Side-chain changes in a nanobody designed against Hsp20

The target was Hsp20, a small heat shock protein from Halobacteroidaceae, and the binder was a nanobody of 114 residues. The complexes described here were modeled, and every binding outcome is a prediction drawn from them rather than a measurement.

Target sequence: MANNFNLQNRQGNHSTGIANYNQPNYVSPQVDVVEDDRAVHYIYELPGVNLESLNVELSQESIFIEANIDSAVQNQMNFLHQERRKGAFFRKMSLPTNVDNNNAEANFTHGLLKVTFPKTNNF

Starting nanobody sequence: QVQLQESGGGLVQAGGSLRLSCAASGSITGNGNMGWYRQAPGKQREFVAISILNLAEAAGSVKGRFTISRDNAKNTVYLQMNSLEPEDTAVYYCNVIYSRQRYWGQGTQVTVSA

Predicted starting complex, target first:
């Protein structure tokens, strides 16, 4: 295939289409996995994400996270310096065998996504 | 791969309620992002509500009046719309993100008469 789009988007910032300059960037979010007596918690750093793009998918053995990073830049703004991560967060991880992924709960605050899995041993 | 079937739209008087449903079928498992958007004539499509696990968020303009919920066993998301106003008149679209793909329903019309 590889319709090599013409790579000469010289006049501006560009996404895909013509050039191989603007591939989507995928960033693996940092995560802590912590355990207490009743649950295992996955705590992801997702600063600056577009919440409507946040996706959490669970299987029996894995948790998958993705979210687009909001540029926070409007059409009338010009960069004087640009170093924020761009693109999207994406990470897939194993789940422990002792959790109930049918009753997982999520909380999103302070740019942190906390997904809590109850352990399968009831109290 | 994923097919979405909306239902529950219709004509309602201001102050009334409707419940929209969207069933996802096809190659979908689990509990991805499910939500609702709407588009009024002459306007851009706008976000209404999203459900991710137990996390539920609604646009400010409908917060307190609209509630999103889901039944993961049926791969179905619901939008309970209360205290409807004429400005809520729009085509409502179900939206699912699953396996890094975004899927849209064909839309269901909601018309709120004064």
């Amino acid at each position: 295939m590889a319709n090599n789009f013409n790579l000469q988007n010289r006049q501006g910032n560009h996404s895909t289409g013509i050039a191989n300059y603007n591939q989507p960037n995928y960033v693996s979010p940092q995560v802590d996995v912590v355990e207490d007596d009743r649950a295992v918690h996955y705590i992801y750093e997702l600063p600056g994400v577009n919440l409507e793009s946040l996706n959490v998918e669970l299987s029996q053995e894995s948790i998958f996270i993705e979210a687009n990073i909001d540029s926070a830049v409007q059409n009338q703004m010009n960069f004087l310096h640009q170093e924020r991560r761009k693109g999207a967060f994406f990470r897939k991880m194993s789940l422990p065998t002792n959790v109930d992924n049918n009753n997982a709960e999520a909380n999103f605050t302070h740019g942190l996504l906390k997904v809590t899995f109850p352990k399968t041993n009831n109290f | 791969q994923v097919q979405l079937q909306e239902s529950g739209g219709g004509l309602v008087q201001a102050g009334g309620s409707l419940r929209l449903s969207c069933a996802a079928s096809g190659s979908i498992t689990g509990n991805g992002n499910m939500g609702w958007y709407r588009q009024a004539p002459g306007k851009q499509r706008e976000f209404v509500a999203i459900s991710i696990l137990n996390l539920a968020e609604a646009a400010g303009s409908v917060k307190g009046r609209f509630t999103i919920s889901r039944d993961n066993a049926k791969n179905t998301v619901y939008l309970q719309m209360n205290s409807l106003e004429p400005e809520d008149t729009a085509v409502y679209y179900c939206n699912v993100i699953y396996s890094r793909q975004r899927y849209w329903g064909q839309g269901t019309q909601v018309t709120v008469s004064a």

Residues were numbered sequentially along each chain, without an antibody numbering scheme. The site on the target ran from a short helix at Leu51 to Ser53 into a strand at Asn55 to Leu58, and included a second stretch around Ala106. Tyr26, Phe64, Glu66 and Phe90 formed a further patch. Each variant was made from, and compared with, the parent sequence, meaning the best design up to that point.

The first variant changed Ile50 to Pro and Asn54 to His, both in CDR2, and was predicted to weaken binding greatly. The pose shifted, and position 50 moved from target Glu52 to Leu51. His54 still lay against target Glu105 but lacked the hydrogen bond from asparagine to the Ala106 backbone. Proline may have distorted the chain, or the larger histidine may have fitted poorly.

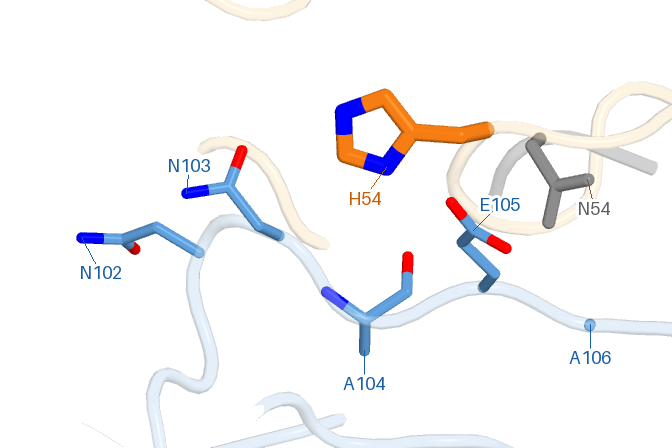
Asn54 to His near target Glu105 and Ala106, with the old side chain in gray, the new in orange and target residues in blue. Only one of the repeated predictions is pictured each time, with dashes for its possible hydrogen bonds; the text goes by what most predictions agree on, which may be fewer bonds.

Leu55 to Lys in CDR2, with Arg100 to Tyr in CDR3, also gave a large predicted loss of binding. Lys55 stayed against target Ala106. Tyrosine kept the contacts with target Phe64 and Phe90 but lost the hydrogen bond to Tyr26 and the salt bridge to Glu66, which a neutral ring cannot form.

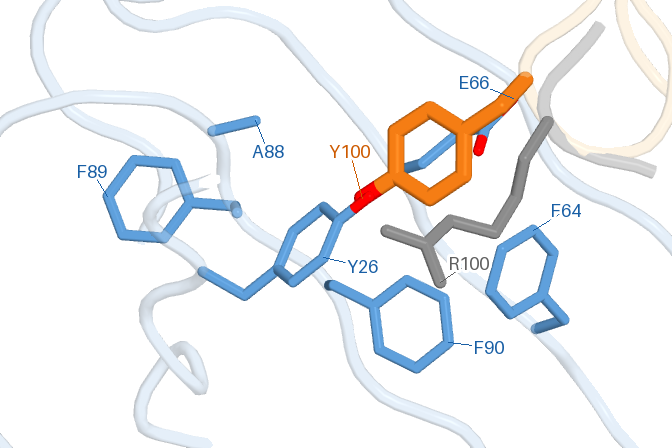
Arg100 to Tyr among target Tyr26, Phe64, Glu66 and Phe90.

Changing Asn31 to Phe in CDR1 and Leu53 to Val in CDR2 was predicted to weaken binding. Phe31 met target Leu58 through a bond between backbones but no longer packed against it. Val53 touched more target residues than leucine had, adding Ala104 and Glu105, so wider contact was evidently not enough.

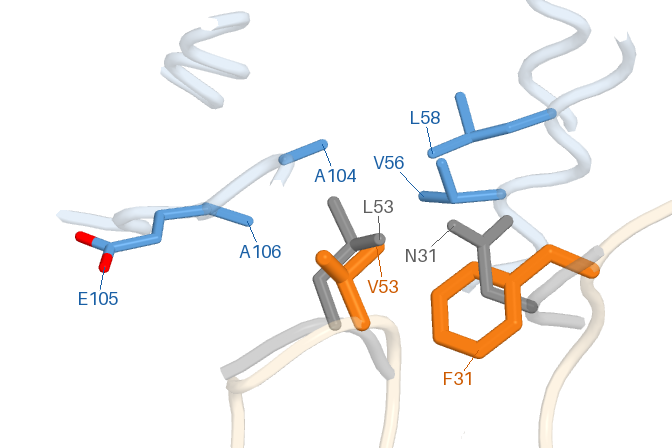
Leu53 to Val and Asn31 to Phe near target Val56, Leu58 and Ala106, with the old binder overlaid on the new pose.

Weaker binding was predicted for Asn54 to Trp with Ser99 to His. Like histidine before it, Trp54 rested on target Glu105 without bonding to Ala106, suggesting that a ring suited this position poorly. His99, in CDR3, retained the backbone hydrogen bond to target Glu57.

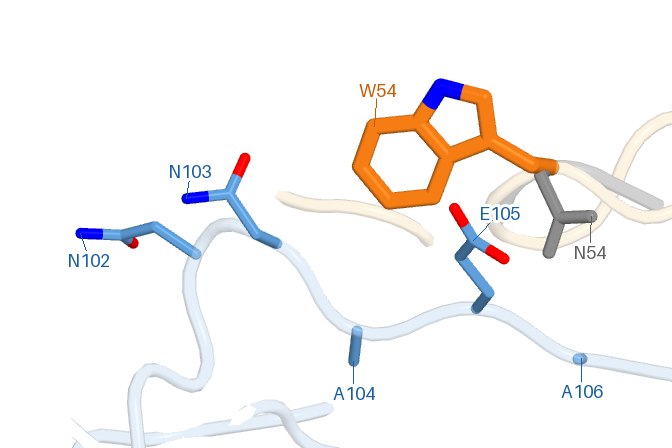
Asn54 to Trp beside target Glu105 and Ala106.

Glu57 to Met in CDR2, paired with Arg100 to Trp, was predicted to weaken binding. Met57 kept the contact with target Leu51. Tryptophan covered target Phe64, Glu66 and Phe90 but made neither polar interaction of arginine, and the pose shifted. Aromatic packing again seemed an inadequate substitute.

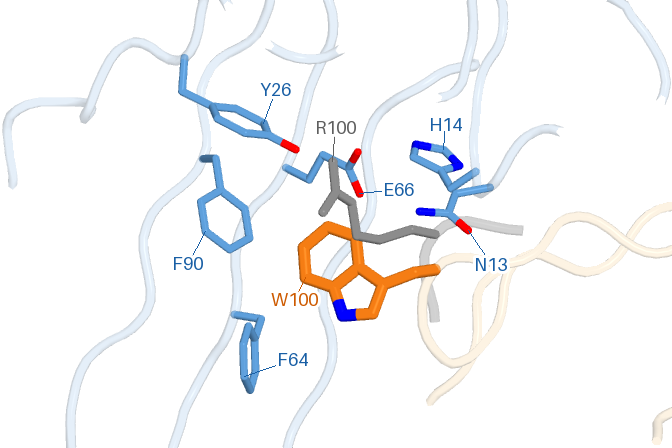
Arg100 to Trp near target Tyr26, Phe64, Glu66 and Phe90.

Ile52 to Leu in CDR2, together with Ser99 to Lys, was predicted to strengthen binding, and this variant became the parent sequence. Leu52 reached target Asn55 as well as Leu54 and Val56, while Lys99 preserved the backbone bond to target Glu57. Leucine may have fitted better, or the positive charge may have suited this acidic surface, but the two effects were not separated.

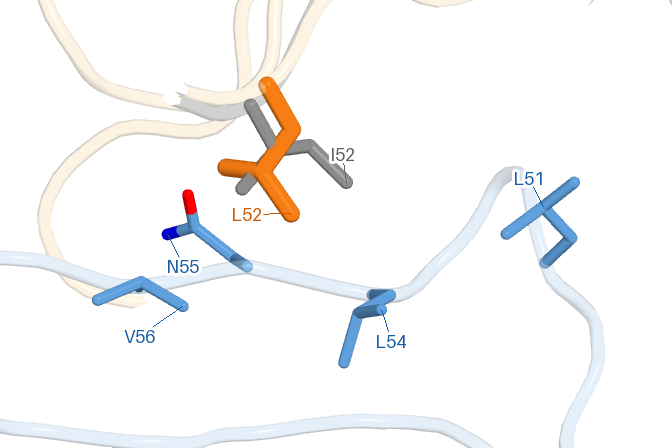
Ile52 to Leu against target Leu54, Asn55 and Val56.

With Gly32 changed to Ser in CDR1 and Arg100 to Asn, predicted binding weakened. Position 32 only grazed the target in either form. The short Asn100 retained target Phe90 but lost Phe64 and the bond to Tyr26, pointing to a need for reach as well as polarity.

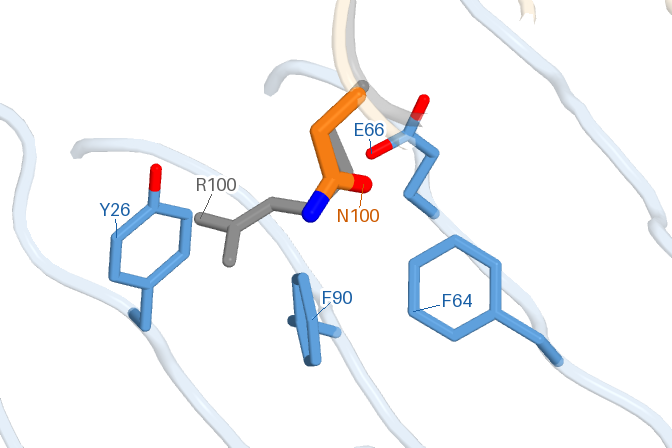
Arg100 to Asn near target Tyr26, Phe64 and Phe90.

Two CDR3 changes, Tyr98 to Val and Arg102 to Glu, were predicted to weaken binding. Position 98 lost only a marginal contact. Arg102 had donated a hydrogen bond to the backbone of target Glu52, which a glutamate side chain cannot do, and Glu102 instead met Asn3 and Phe5 near the target's N terminus.

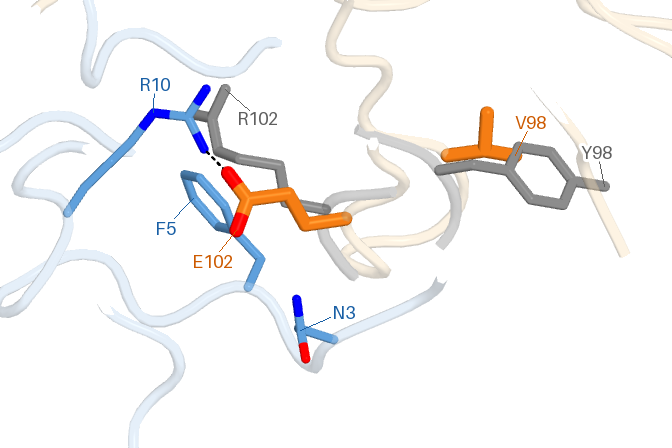
Arg102 to Glu and Tyr98 to Val with target Asn3, Phe5 and Arg10, the old binder overlaid on the new pose.

Leu53 to Pro with Asn54 to Gln was predicted to weaken binding sharply. The parent residues had engaged target Val56, Glu105 and Ala106, but the variant could not be placed reliably, so its contacts were unknown. Proline, which restricts the backbone and lacks an amide hydrogen, may have disrupted CDR2.

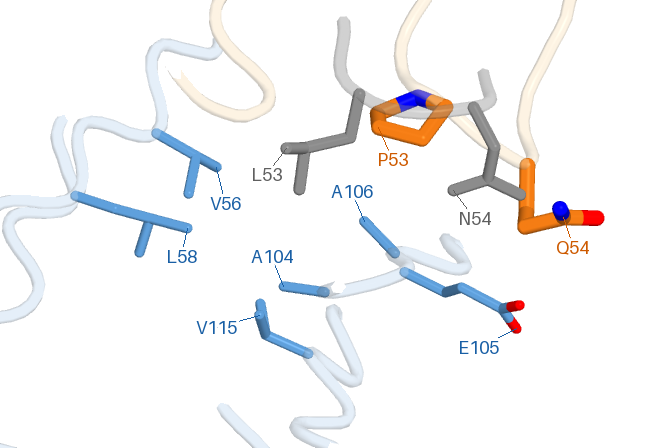
Leu53 to Pro and Asn54 to Gln near target Val56, Glu105 and Ala106.

Glu57 to Asp with Tyr98 to Val left predicted binding essentially unchanged, and the parent was kept. The shorter acid still touched target Leu51, and position 98 remained peripheral. This tolerance of valine suggested that Arg102 to Glu had caused the earlier loss.

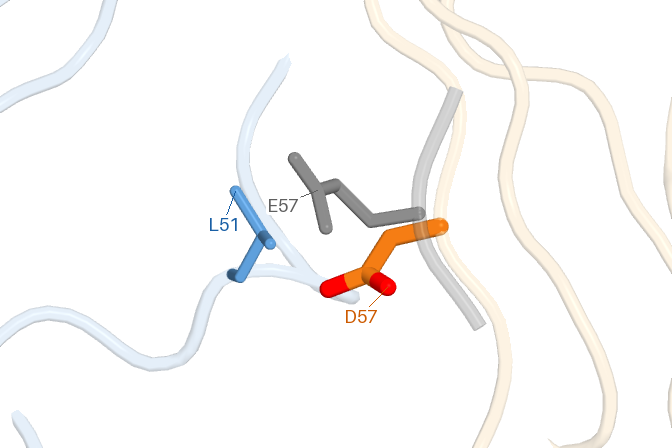
Glu57 to Asp beside target Leu51.

Much weaker binding was predicted when Asn33 in CDR1 was changed to Leu and Leu55 to Gly. Asn33 had formed hydrogen bonds to the backbone of target Glu52 and Leu54, whereas leucine merely lay against Leu54. Position 55 made only light contact before and after, so the missing amide was the likelier cause.

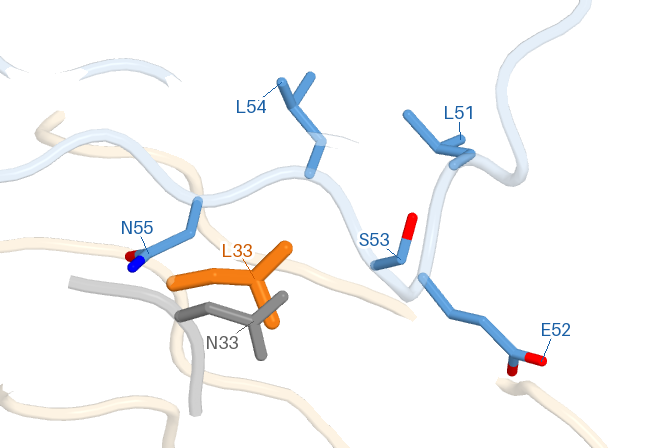
Asn33 to Leu near target Glu52, Leu54 and Asn55.

Leu52 to Trp, combined with Ile97 to Lys in CDR3, was predicted to weaken binding substantially. Trp52 extended to target Leu51 and Lys97 gained a salt bridge to target Glu66, but binder Asn33 lost its bonds to target Glu52 and Asn55. The bulkier side chains may have displaced it.

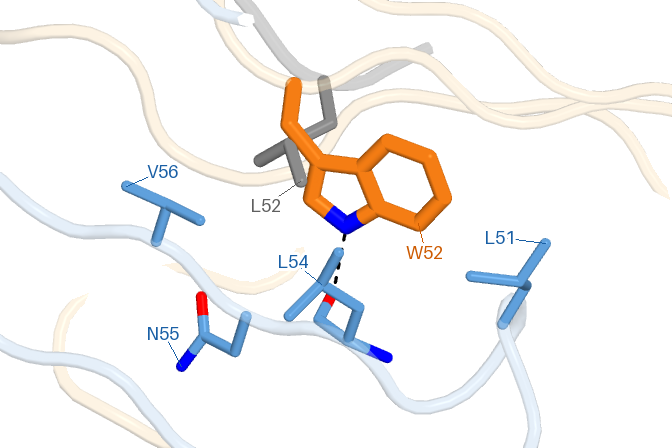
Leu52 to Trp among target Leu51, Leu54, Asn55 and Val56.

Changing Gly32 to Asp and returning Leu52 to Ile made little predicted difference, and neither change was retained. Asp32 had no lasting contact, and isoleucine touched the same target residues as leucine. Either aliphatic residue therefore seemed acceptable at position 52.

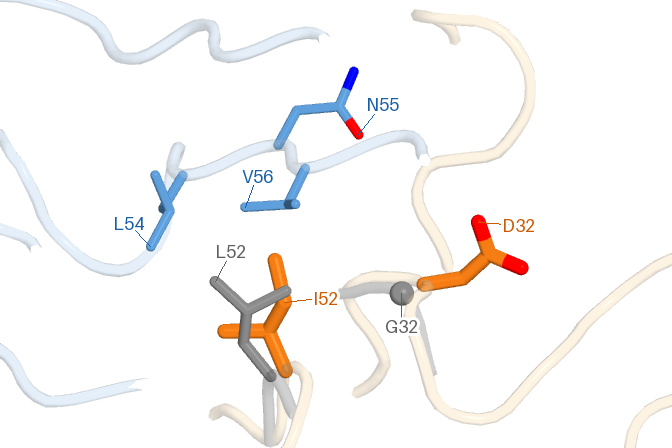
Leu52 to Ile and Gly32 to Asp near target Leu54, Asn55 and Val56, with the old binder overlaid on the new pose.

Asn31 to Gln with Asn54 to Gly was predicted to strengthen binding, giving a new parent sequence. The light contact at position 31 moved from target Val56 to Asn102 and Ala104. Gly54 gave up the side-chain bond to target Ala106, but binder Leu53 now bonded to that residue backbone to backbone, and Leu55 reached target Phe108. Removing the side chain may have let CDR2 settle against the strand, which would also fit the poorer results with histidine, tryptophan and glutamine.

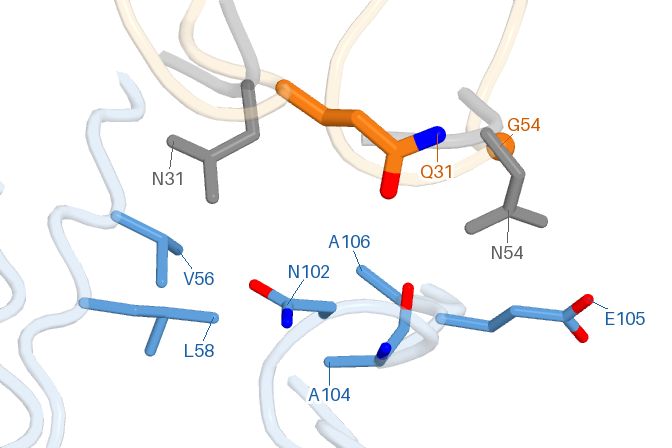
Asn31 to Gln and Asn54 to Gly near target Asn102, Ala104, Glu105 and Ala106.

Stronger binding was predicted for Asn33 to Gln with Leu55 to Ile, and both changes were carried forward. Glutamine preserved the amide bonds to the backbone of target Glu52 and Leu54. Ile55 packed against target Ala106 and Asn107 in place of Phe108, and framework Tyr37 lost contact with target Glu52. These exchanges did not clearly explain the gain.

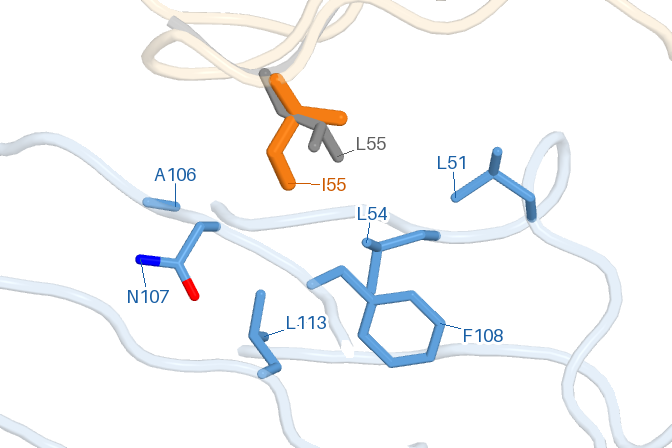
Leu55 to Ile near target Ala106, Asn107 and Phe108.

Ile97 to Gly with Tyr98 to Thr was predicted to weaken binding markedly. The pose shifted, and a backbone hydrogen bond replaced the packing of isoleucine on target Asn55. Thr98 stayed peripheral, so losing the side chain at position 97 probably mattered more.

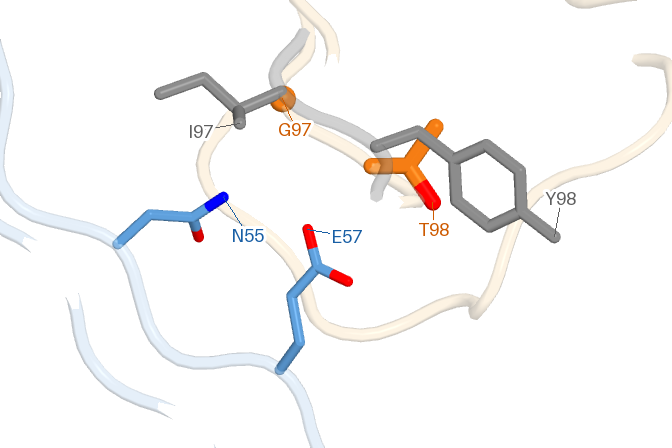
Ile97 to Gly and Tyr98 to Thr near target Asn55 and Glu57, with the old binder overlaid on the new pose.

The best design carried Gln31, Gln33, Leu52, Gly54, Ile55 and Lys99. It was predicted to bind far more strongly than the starting nanobody, and its interface was modeled with confidence.

Final nanobody sequence: QVQLQESGGGLVQAGGSLRLSCAASGSITGQGQMGWYRQAPGKQREFVAISLLGIAEAAGSVKGRFTISRDNAKNTVYLQMNSLEPEDTAVYYCNVIYKRQRYWGQGTQVTVSA

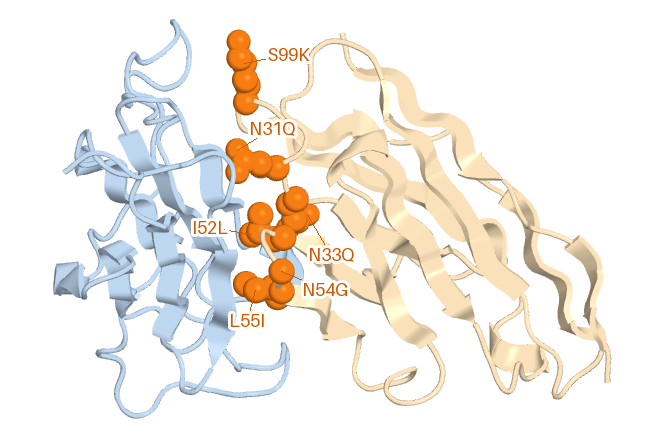
The final complex, with the target in pale blue, the binder in pale orange and side chains that differ from the start as orange spheres.

Because the changes came in pairs, the preferences at single positions remained inferences. The predictions favored an amide at binder position 33 to bond with the backbone of target Glu52 and Leu54, Arg102 to bond with the same Glu52, and Arg100 to span target Tyr26, Phe64, Glu66 and Phe90. They favored aliphatic residues at 52, 53 and 55 against target Leu54, Val56 and Ala106, isoleucine at 97 against target Asn55, and glycine at 54, which accompanied backbone pairing with target Ala106. Gln31, bonded to the backbone of target Asn101 and Asn102 in the final model, and Lys99 completed the favored set, while positions 32 and 98 appeared to contribute little. The predictions disfavored proline in CDR2, bulky residues at 52 or 54, a nonpolar residue at 33, lysine or glycine at 97, and replacement of either arginine.